# Mutations in a minibinder against a Clostridium beijerinckii sensor histidine kinase

Target, the sensor histidine kinase or possibly one domain of it: MLNLSNYFRATLEIEGDFSTLKKELALIKAYVAIEQARFSNRLEVKFLIDDNLLDIKFPILVLQPIVENSIKHGILKKINGGIVTISIRNDENDVSIEISDNGVGFENADESLSTGLGLKNINNRLRLLYGESYSLNIVSSNNGSSVNFNIPK

Starting binder, 69 residues: MRLIFASDDTATFETDDGYEITVRALSPNRLEIVVRPLAGDAGPLSADEFLEAIRMFREILRARRRASQ

Co-folded model of the target and the binder:
Amino acid sequence: MLNLSNYFRATLEIEGDFSTLKKELALIKAYVAIEQARFSNRLEVKFLIDDNLLDIKFPILVLQPIVENSIKHGILKKINGGIVTISIRNDENDVSIEISDNGVGFENADESLSTGLGLKNINNRLRLLYGESYSLNIVSSNNGSSVNFNIPK
Amino acid sequence: MRLIFASDDTATFETDDGYEITVRALSPNRLEIVVRPLAGDAGPLSADEFLEAIRMFREILRARRRASQ
């Protein structure tokens, strides 16, 4: 099943390994809107953005899968729903990205790299694009999860 | 897209697709953006309306700064 994120990516004419932050956020917003239409007030998504970063070069297939995991596997599995926060900020020579939720979490952060959540593939992609020092940091508990990483400016 | 509410640091917009987008300045360079459906049958949101809300918010802040000078 070709998901809606692939459709919107083609509509935005994104090519190669990289896009811009604003295009990736637009794809996420489109996905979020679809899930919010299905689940109404059970899903809140908050964007915390240094908007002077909107035009930076940004890797494809990194941000959106993390956000999808947080929504589908964290928030939507919780009866009363919850909040996903997508934070993107300047951090000296890097851009710092964090996707956090107050959902159900997962039992072991190391298991998230070995489970069907796809985080291992994303982690490998960051390392391939930027080197071994650029990888995901994952924290999870029964109160939610957080996936964070940096990219160079 | 139309403006529903504005204050010194916040603006709320309604999209044609039935979503509410609230943009708030946390600092000069940092925005908080919350998107919510206005009704349970809201349709798909265009990717362009998210970026348009950010752009309109920046214009509102510029206009307020000019008015305060």

The site combined a target strand edge, Lys46 to Ile49, the adjoining Asp50 and Asp51, and a helical face from Lys22 to Gln36. The binder's fourth strand paired with that edge, and its helix lay alongside. All structures and binding changes here were computed, not observed. Each design was made from, and compared with, the best so far, called the baseline. Mutations always refer to the binder.

## 1. p.Arg30Leu/p.Ala47Asp

Binder Arg30, on the pairing strand, formed a salt bridge with target Asp50 and hydrogen bonds to Ser87 and the Leu48 and Ile88 backbones. Helix residue Ala47 touched target Ala26. The variant was predicted to engage the target far more strongly and became the baseline. Leu30 lay against target Leu48, Ile49 and Arg89, while Asp47 still touched Ala26. Nonpolar packing may have outweighed arginine's polar bonds, although neither mutation was tested alone.

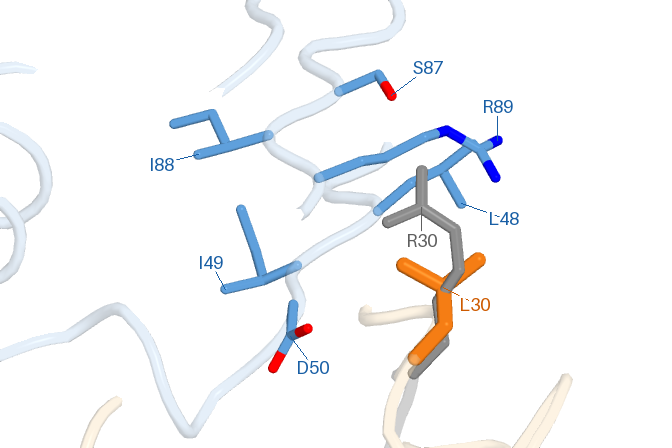
p.Arg30Leu, with the old side chain gray, the new one orange, and target residues including Leu48, Ile49, Asp50 and Arg89 blue. Only one of the repeated predictions is pictured each time, with dashes for its possible hydrogen bonds; the text goes by what most predictions agree on, which may be fewer bonds.

## 2. p.Ser27Glu

Ser27, on the binder's third strand, had no steady target contact. The mutation was expected to leave the complex about as stable, and the baseline stood. Glu27 only grazed target Arg89, probably too loosely for the opposite charges to matter.

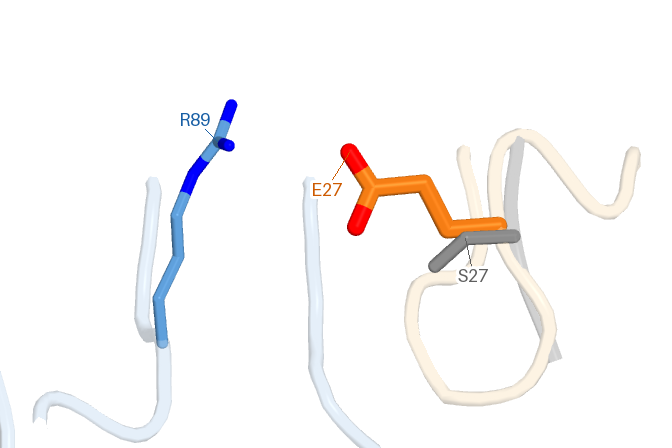
p.Ser27Glu with target Arg89.

## 3. p.Glu32Asp

Glu32, on the pairing strand, rested against target Leu48. The mutation seemed to hurt predicted binding severely and was dropped. No reliable pose emerged. Aspartate keeps the charge but is one carbon shorter and less suited to strands, so reach or strand stability may have suffered.

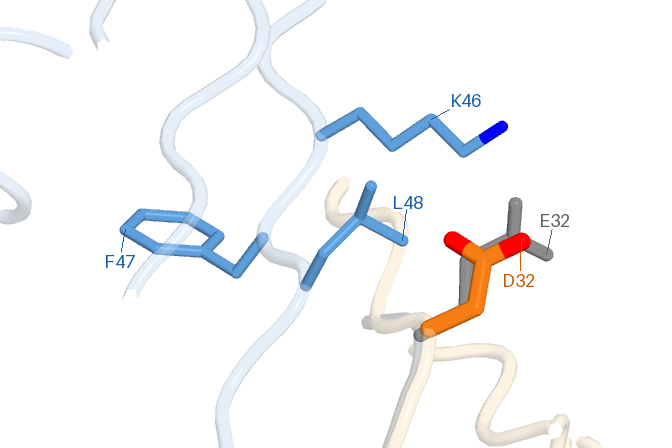
p.Glu32Asp with target Lys46, Phe47 and Leu48.

## 4. p.Leu31Tyr

Binder Leu31 shared a backbone hydrogen bond with target Ile49 and touched Asp51. The variant was predicted to bind far more weakly than the baseline and was discarded. Its placement was uncertain, but a bulky phenol could have crowded the paired strands.

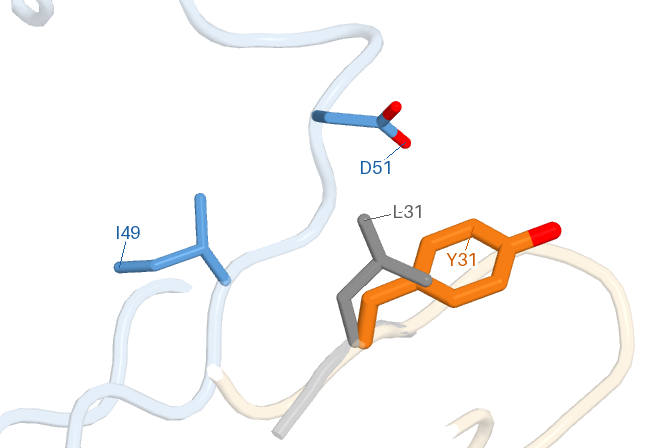
p.Leu31Tyr, overlaid on the baseline pose, with target Ile49 and Asp51.

## 5. p.Ile33Met/p.Ile54Val

Binder Ile33 paired through its backbone with target Phe47, and helix residue Ile54 touched target Asp51. The mutations were expected to weaken the complex greatly and were not retained. Without a dependable pose, the cause stayed open. Either unbranched methionine or smaller valine might have loosened the packing between strand and helix.

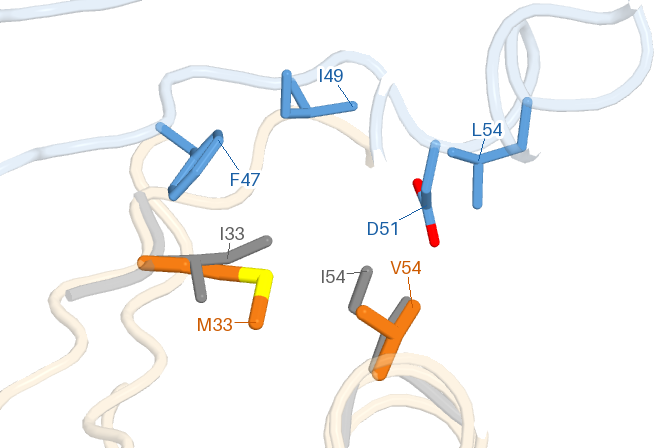
p.Ile33Met/p.Ile54Val, overlaid on the baseline pose, with target Phe47, Ile49, Asp51 and Leu54.

## 6. p.Asp47Leu/p.Arg58His

In the binder helix, Asp47 touched target Ala26 and Arg58 formed a salt bridge with target Asp51. The pair appeared very harmful to predicted binding and was dropped. The variant could not be placed with confidence. Histidine, shorter and mostly neutral, would replace that bridge poorly, though losing the acid at position 47 may also have mattered.

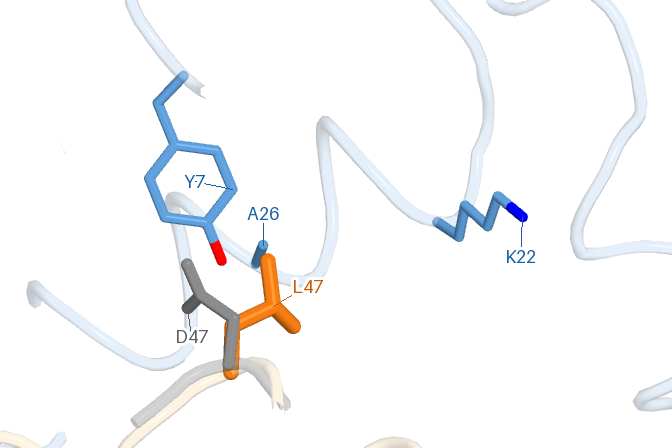
p.Asp47Leu, overlaid on the baseline pose, with target Tyr7, Lys22 and Ala26.

## 7. p.Tyr19Trp/p.Asn29Asp

Tyr19, on the binder's third strand, brushed target Ala33 and Gln36, and loop residue Asn29 hydrogen-bonded to target Asn52. The variant engaged the target more strongly in the prediction and became the baseline. Trp19 settled against Ala33 and Gln36, and binder Asp47 gained a salt bridge with target Lys29. Asp29 sat near the like-charged target Asp50, which made the larger ring the more plausible contributor, though it was not isolated.

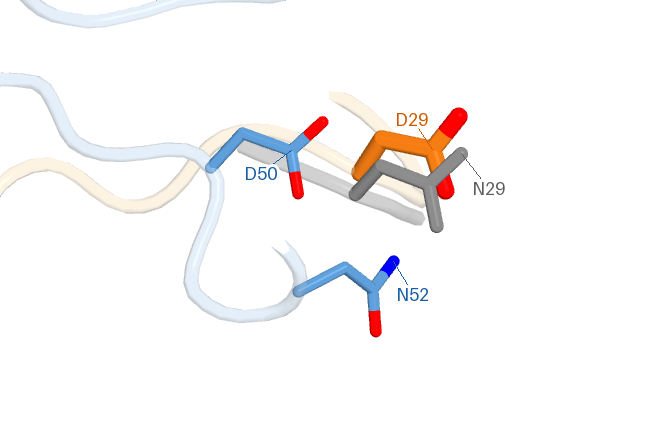
p.Asn29Asp with target Asp50 and Asn52.

## 8. p.Asp29Arg/p.Val35Leu

Binder Asp29 lay near target Asp50, and the backbone of strand residue Val35 hydrogen-bonded to target Gln36. The mutations were expected to leave the complex essentially unchanged, so the baseline remained. Arg29 formed a salt bridge with Asp50, while Leu35 kept the backbone bond and reached target Lys29 and Phe47. These added contacts did not explain the lack of gain.

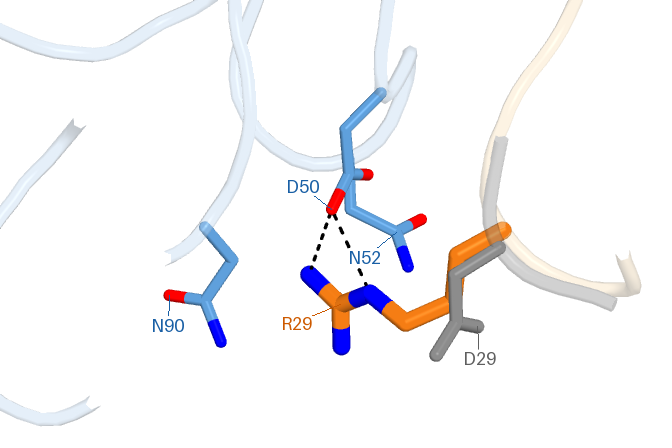
p.Asp29Arg with target Asp50, Asn52 and Asn90.

## 9. p.Leu51Phe

Leu51, in the binder helix, touched target Lys22. The mutation seemed to help predicted binding and entered the baseline. Phe51 spanned target Lys22, Ala26 and Leu54. Binder Ile33 also gained contact with target Phe47 and Ile49, and binder Leu26 with target Leu48. The ring probably filled a largely nonpolar hollow more completely and helped seat the neighboring strands.

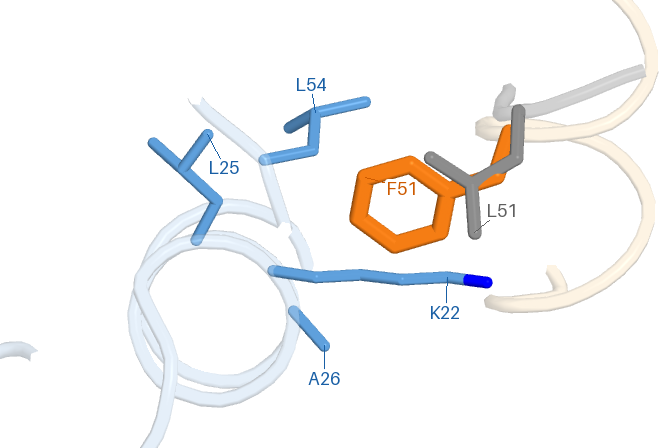
p.Leu51Phe with target Lys22, Leu25, Ala26 and Leu54.

## 10. p.Ile33Thr/p.Arg58Phe

Binder Ile33 lay against target Phe47 and Ile49, and Arg58 bridged to target Asp51. The variant was predicted to engage the target far less strongly and was rejected. No trustworthy pose was obtained. Threonine put a hydroxyl in nonpolar surroundings and phenylalanine removed a charge partner, so either could have been responsible.

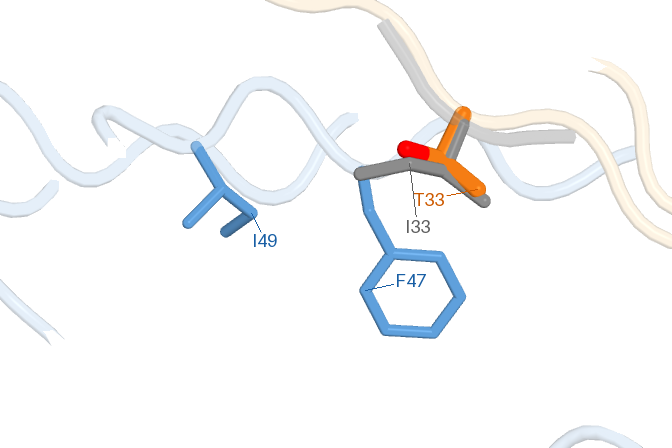
p.Ile33Thr, overlaid on the baseline pose, with target Phe47 and Ile49.

## 11. p.Phe50Tyr/p.Phe51Ile

Binder Phe50 contacted target Lys29 and Phe47, while Phe51 covered target Lys22, Ala26 and Leu54. The mutations were expected to weaken the complex sharply, and the baseline was kept. The binding geometry was unresolved. A buried hydroxyl at position 50, a lost ring at 51, or both could have spoiled the helix's fit.

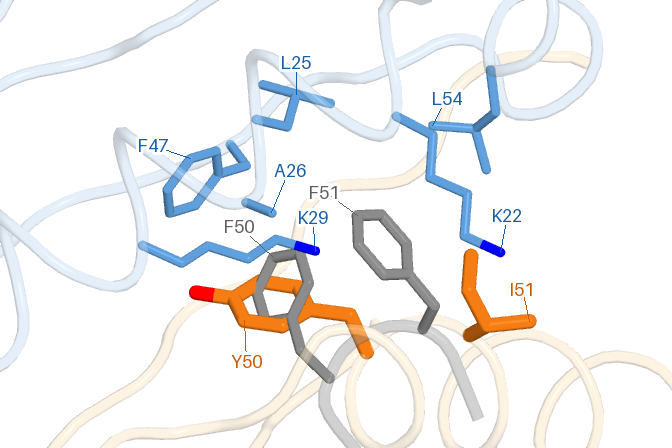
p.Phe50Tyr/p.Phe51Ile with target residues including Lys22, Ala26, Lys29, Phe47 and Leu54.

## 12. p.Val35Ala/p.Leu45Glu

Binder Val35 bonded through its backbone to target Gln36. Loop residue Leu45 touched target Lys29 and Ala33, with a backbone hydrogen bond to the lysine. The pair seemed to hurt predicted binding and was dropped. Ala35 kept its bond. Glu45 formed a salt bridge with Lys29, but the Ala33 contact and binder Asp47's bridge disappeared. The design apparently swapped one bridge for another while giving up nonpolar surface.

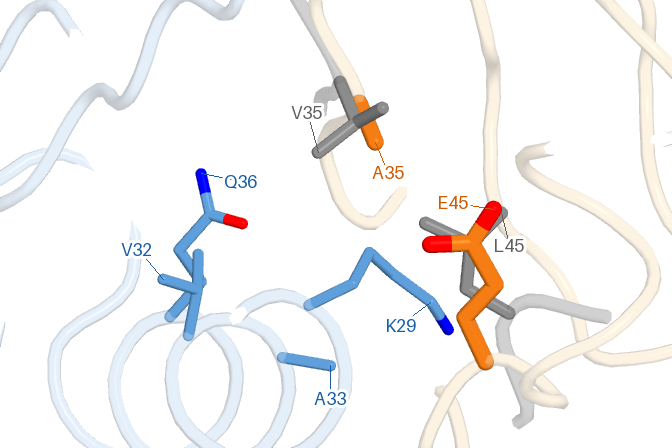
p.Val35Ala/p.Leu45Glu with target Lys29, Val32, Ala33 and Gln36.

## 13. p.Leu30Ile/p.Phe50Met

Binder Leu30 touched target Leu48, Ile49 and Arg89, and Phe50 touched target Lys29 and Phe47. The variant bound far more weakly in the prediction and was set aside. Ile30 contacted Leu48 and Asp50 instead. Met50 kept both partners, but binder Asp47 lost its bridge to Lys29. Side-chain shape, beyond hydrophobicity, seemed to matter at one or both positions.

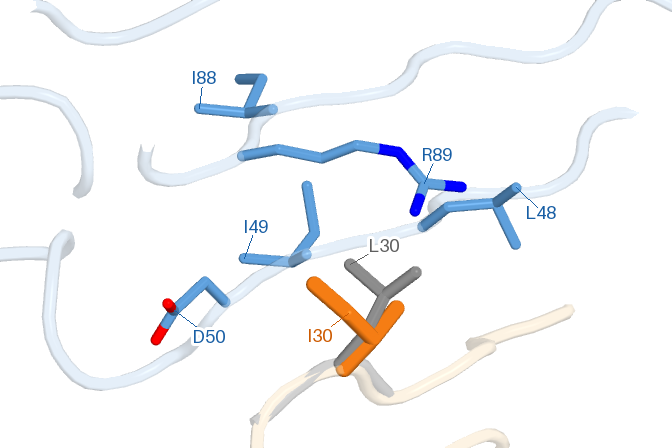
p.Leu30Ile with target Leu48, Ile49, Asp50, Ile88 and Arg89.

## 14. p.Val35Gln/p.Arg65Ala

Binder Val35 had its backbone bond to target Gln36, while Arg65, late in the helix, made no steady contact. The mutations were expected to have little effect on the complex and were not adopted. Gln35 added hydrogen bonds to Gln36 and the target Lys29 backbone, and Ala65 stayed clear. The new bonds may only have repaid the cost of displacing water.

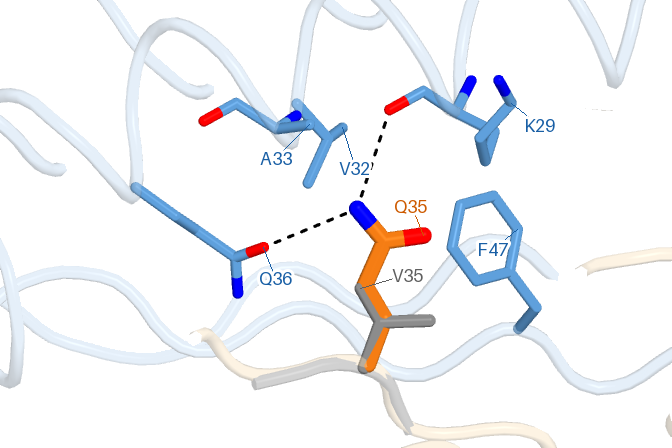
p.Val35Gln with target residues including Lys29, Ala33 and Gln36.

## 15. p.Glu32Gln

In this baseline, binder Glu32 formed a salt bridge with target Lys46 and touched Leu48. The mutation seemed not to matter for predicted binding, and glutamate was retained. Gln32 lost the bridge but kept the Leu48 contact. Together with design 3, this suggested that length or strand preference counted for more than charge.

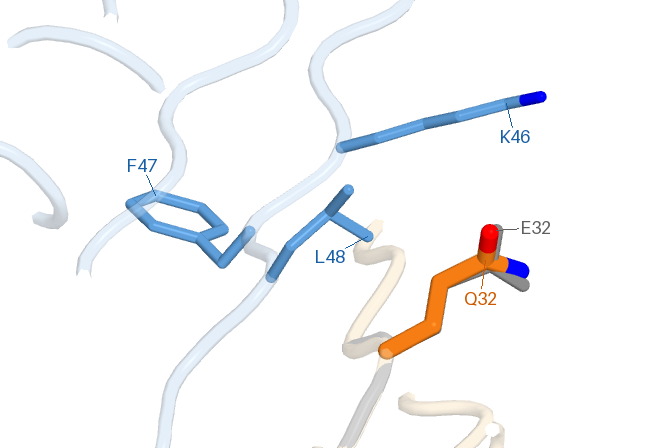
p.Glu32Gln with target Lys46, Phe47 and Leu48.

## 16. p.Asp29Tyr/p.Phe51Asp

Binder Asp29 lay beside target Asp50, and Phe51 covered target Lys22, Ala26 and Leu54. The variant was predicted to engage the target far more weakly and was discarded. Tyr29 only skimmed the target. The new aspartate bridged to Lys22, but the ring's contacts vanished, as did the packing of binder Leu26 and Ile33 against the target. Placing a charge in the nonpolar hollow was the likelier cause.

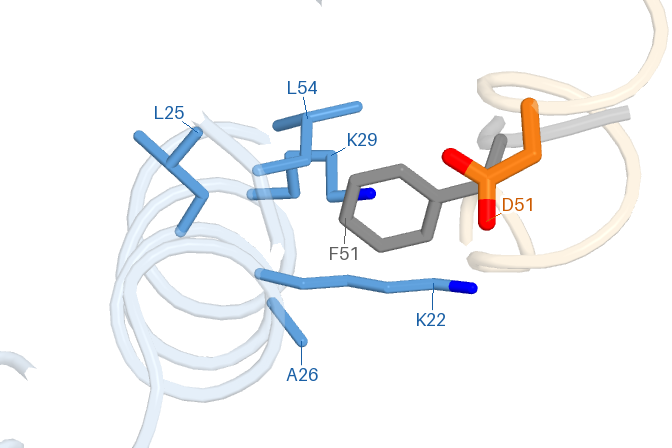
p.Phe51Asp with target Lys22, Leu25, Ala26, Lys29 and Leu54.

## 17. p.Ile33Met/p.Gly40Arg

Binder Ile33 paired with target Phe47 and touched Ile49, while loop residue Gly40 had no steady contact. The mutations were expected to leave the complex much as it was, and the baseline stood. Met33 kept the backbone bond without the side-chain contacts, and Arg40 found no lasting partner. This tolerance pointed to p.Ile54Val as the problem in design 5, although the baselines differed.

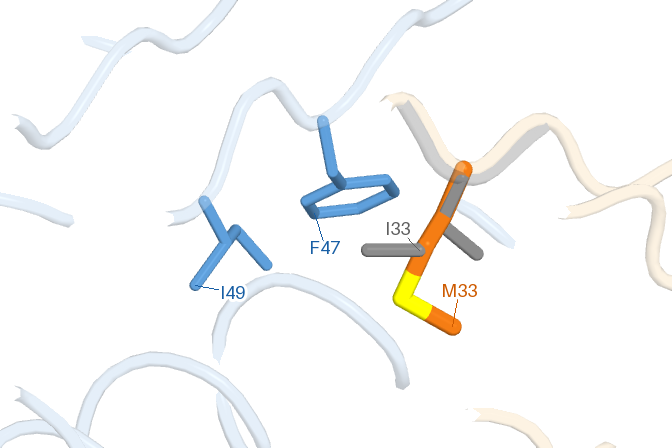
p.Ile33Met with target Phe47 and Ile49.

## 18. p.Phe51Tyr/p.Arg58Lys

Binder Phe51 contacted target Lys22, Ala26 and Leu54, and Arg58 bridged to target Asp51. The pair appeared to hurt predicted binding and was not kept. Lys58 preserved the bridge. Tyr51 hydrogen-bonded to target Lys29 but lost Ala26, and binder Leu45 lost its backbone bond to Lys29. The hydroxyl may have shifted the ring, though a cost from Lys58 could not be excluded.

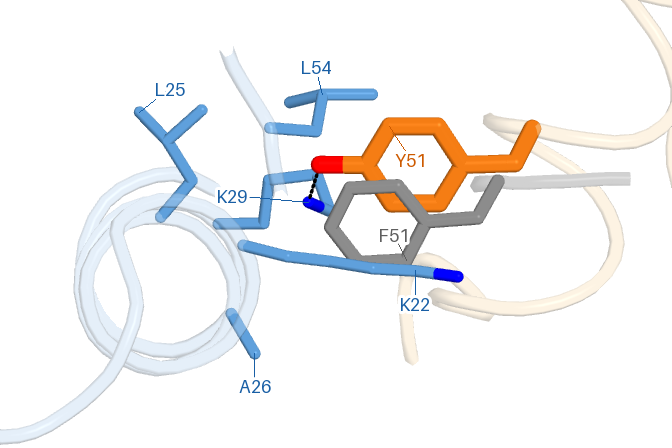
p.Phe51Tyr with target Lys22, Leu25, Ala26, Lys29 and Leu54.

## 19. p.Ser46Tyr

Ser46, in the loop before the binder helix, made only glancing contact with target Lys29. The variant was predicted to bind about as strongly as the baseline, which was retained. Tyr46 came no closer to a firm contact, suggesting that this side chain faced mostly solvent.

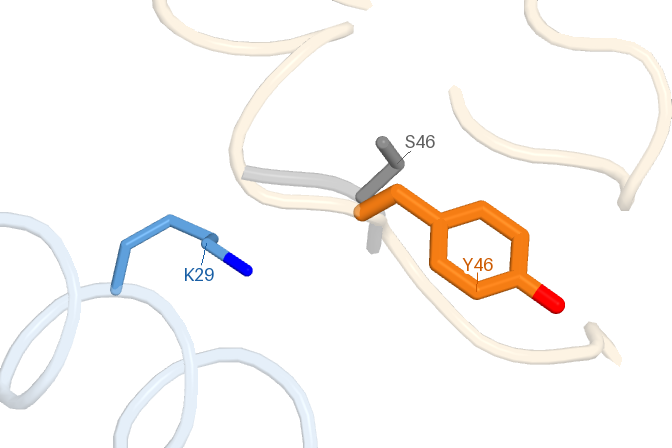
p.Ser46Tyr with target Lys29.

## Final design and target preferences

Design 9 was the best overall, carrying p.Tyr19Trp/p.Asn29Asp/p.Arg30Leu/p.Ala47Asp/p.Leu51Phe. It was predicted to bind far more strongly than the starting binder, with a confidently modelled interface.

Final binder: MRLIFASDDTATFETDDGWEITVRALSPDLLEIVVRPLAGDAGPLSDDEFFEAIRMFREILRARRRASQ

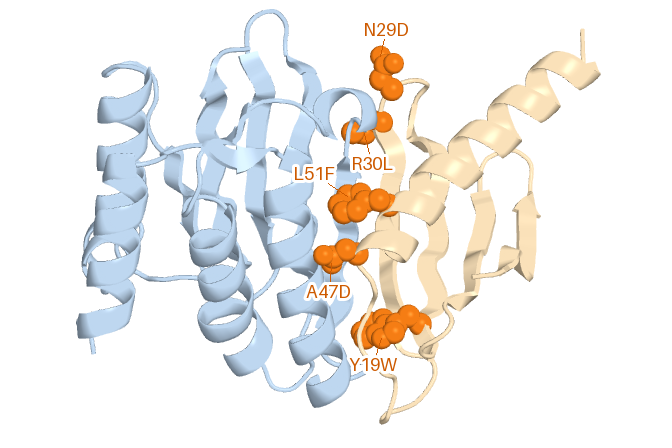
The final complex, with the target pale blue, the binder pale orange and side chains differing from the start as orange spheres.

The predictions favored backbone pairing of binder positions 31 and 33 with target Ile49 and Phe47, surrounded by well-fitted nonpolar side chains. On the strand, these were Leu30 against target Leu48, Leu31, and isoleucine or methionine at 33, with a long glutamate or glutamine at 32. Against the target's helices they were Trp19, Leu45, Phe50 and Phe51, with Ile54 probably worth preserving. Two salt bridges flanked this packing, from binder Asp47 to target Lys29 and from Arg58 to target Asp51. Only p.Leu51Phe produced a predicted gain in isolation, so the other gains belonged to pairs.

The predictions most clearly disfavored aspartate at binder position 32 and tyrosine at 31. Evidence from paired mutations also argued against replacing either helix phenylalanine, removing the charge at 58, or trading nonpolar contact for a salt bridge. Extra polar contacts at 29 and 35, and substitutions at the peripheral positions 27, 40, 46 and 65, brought no predicted benefit.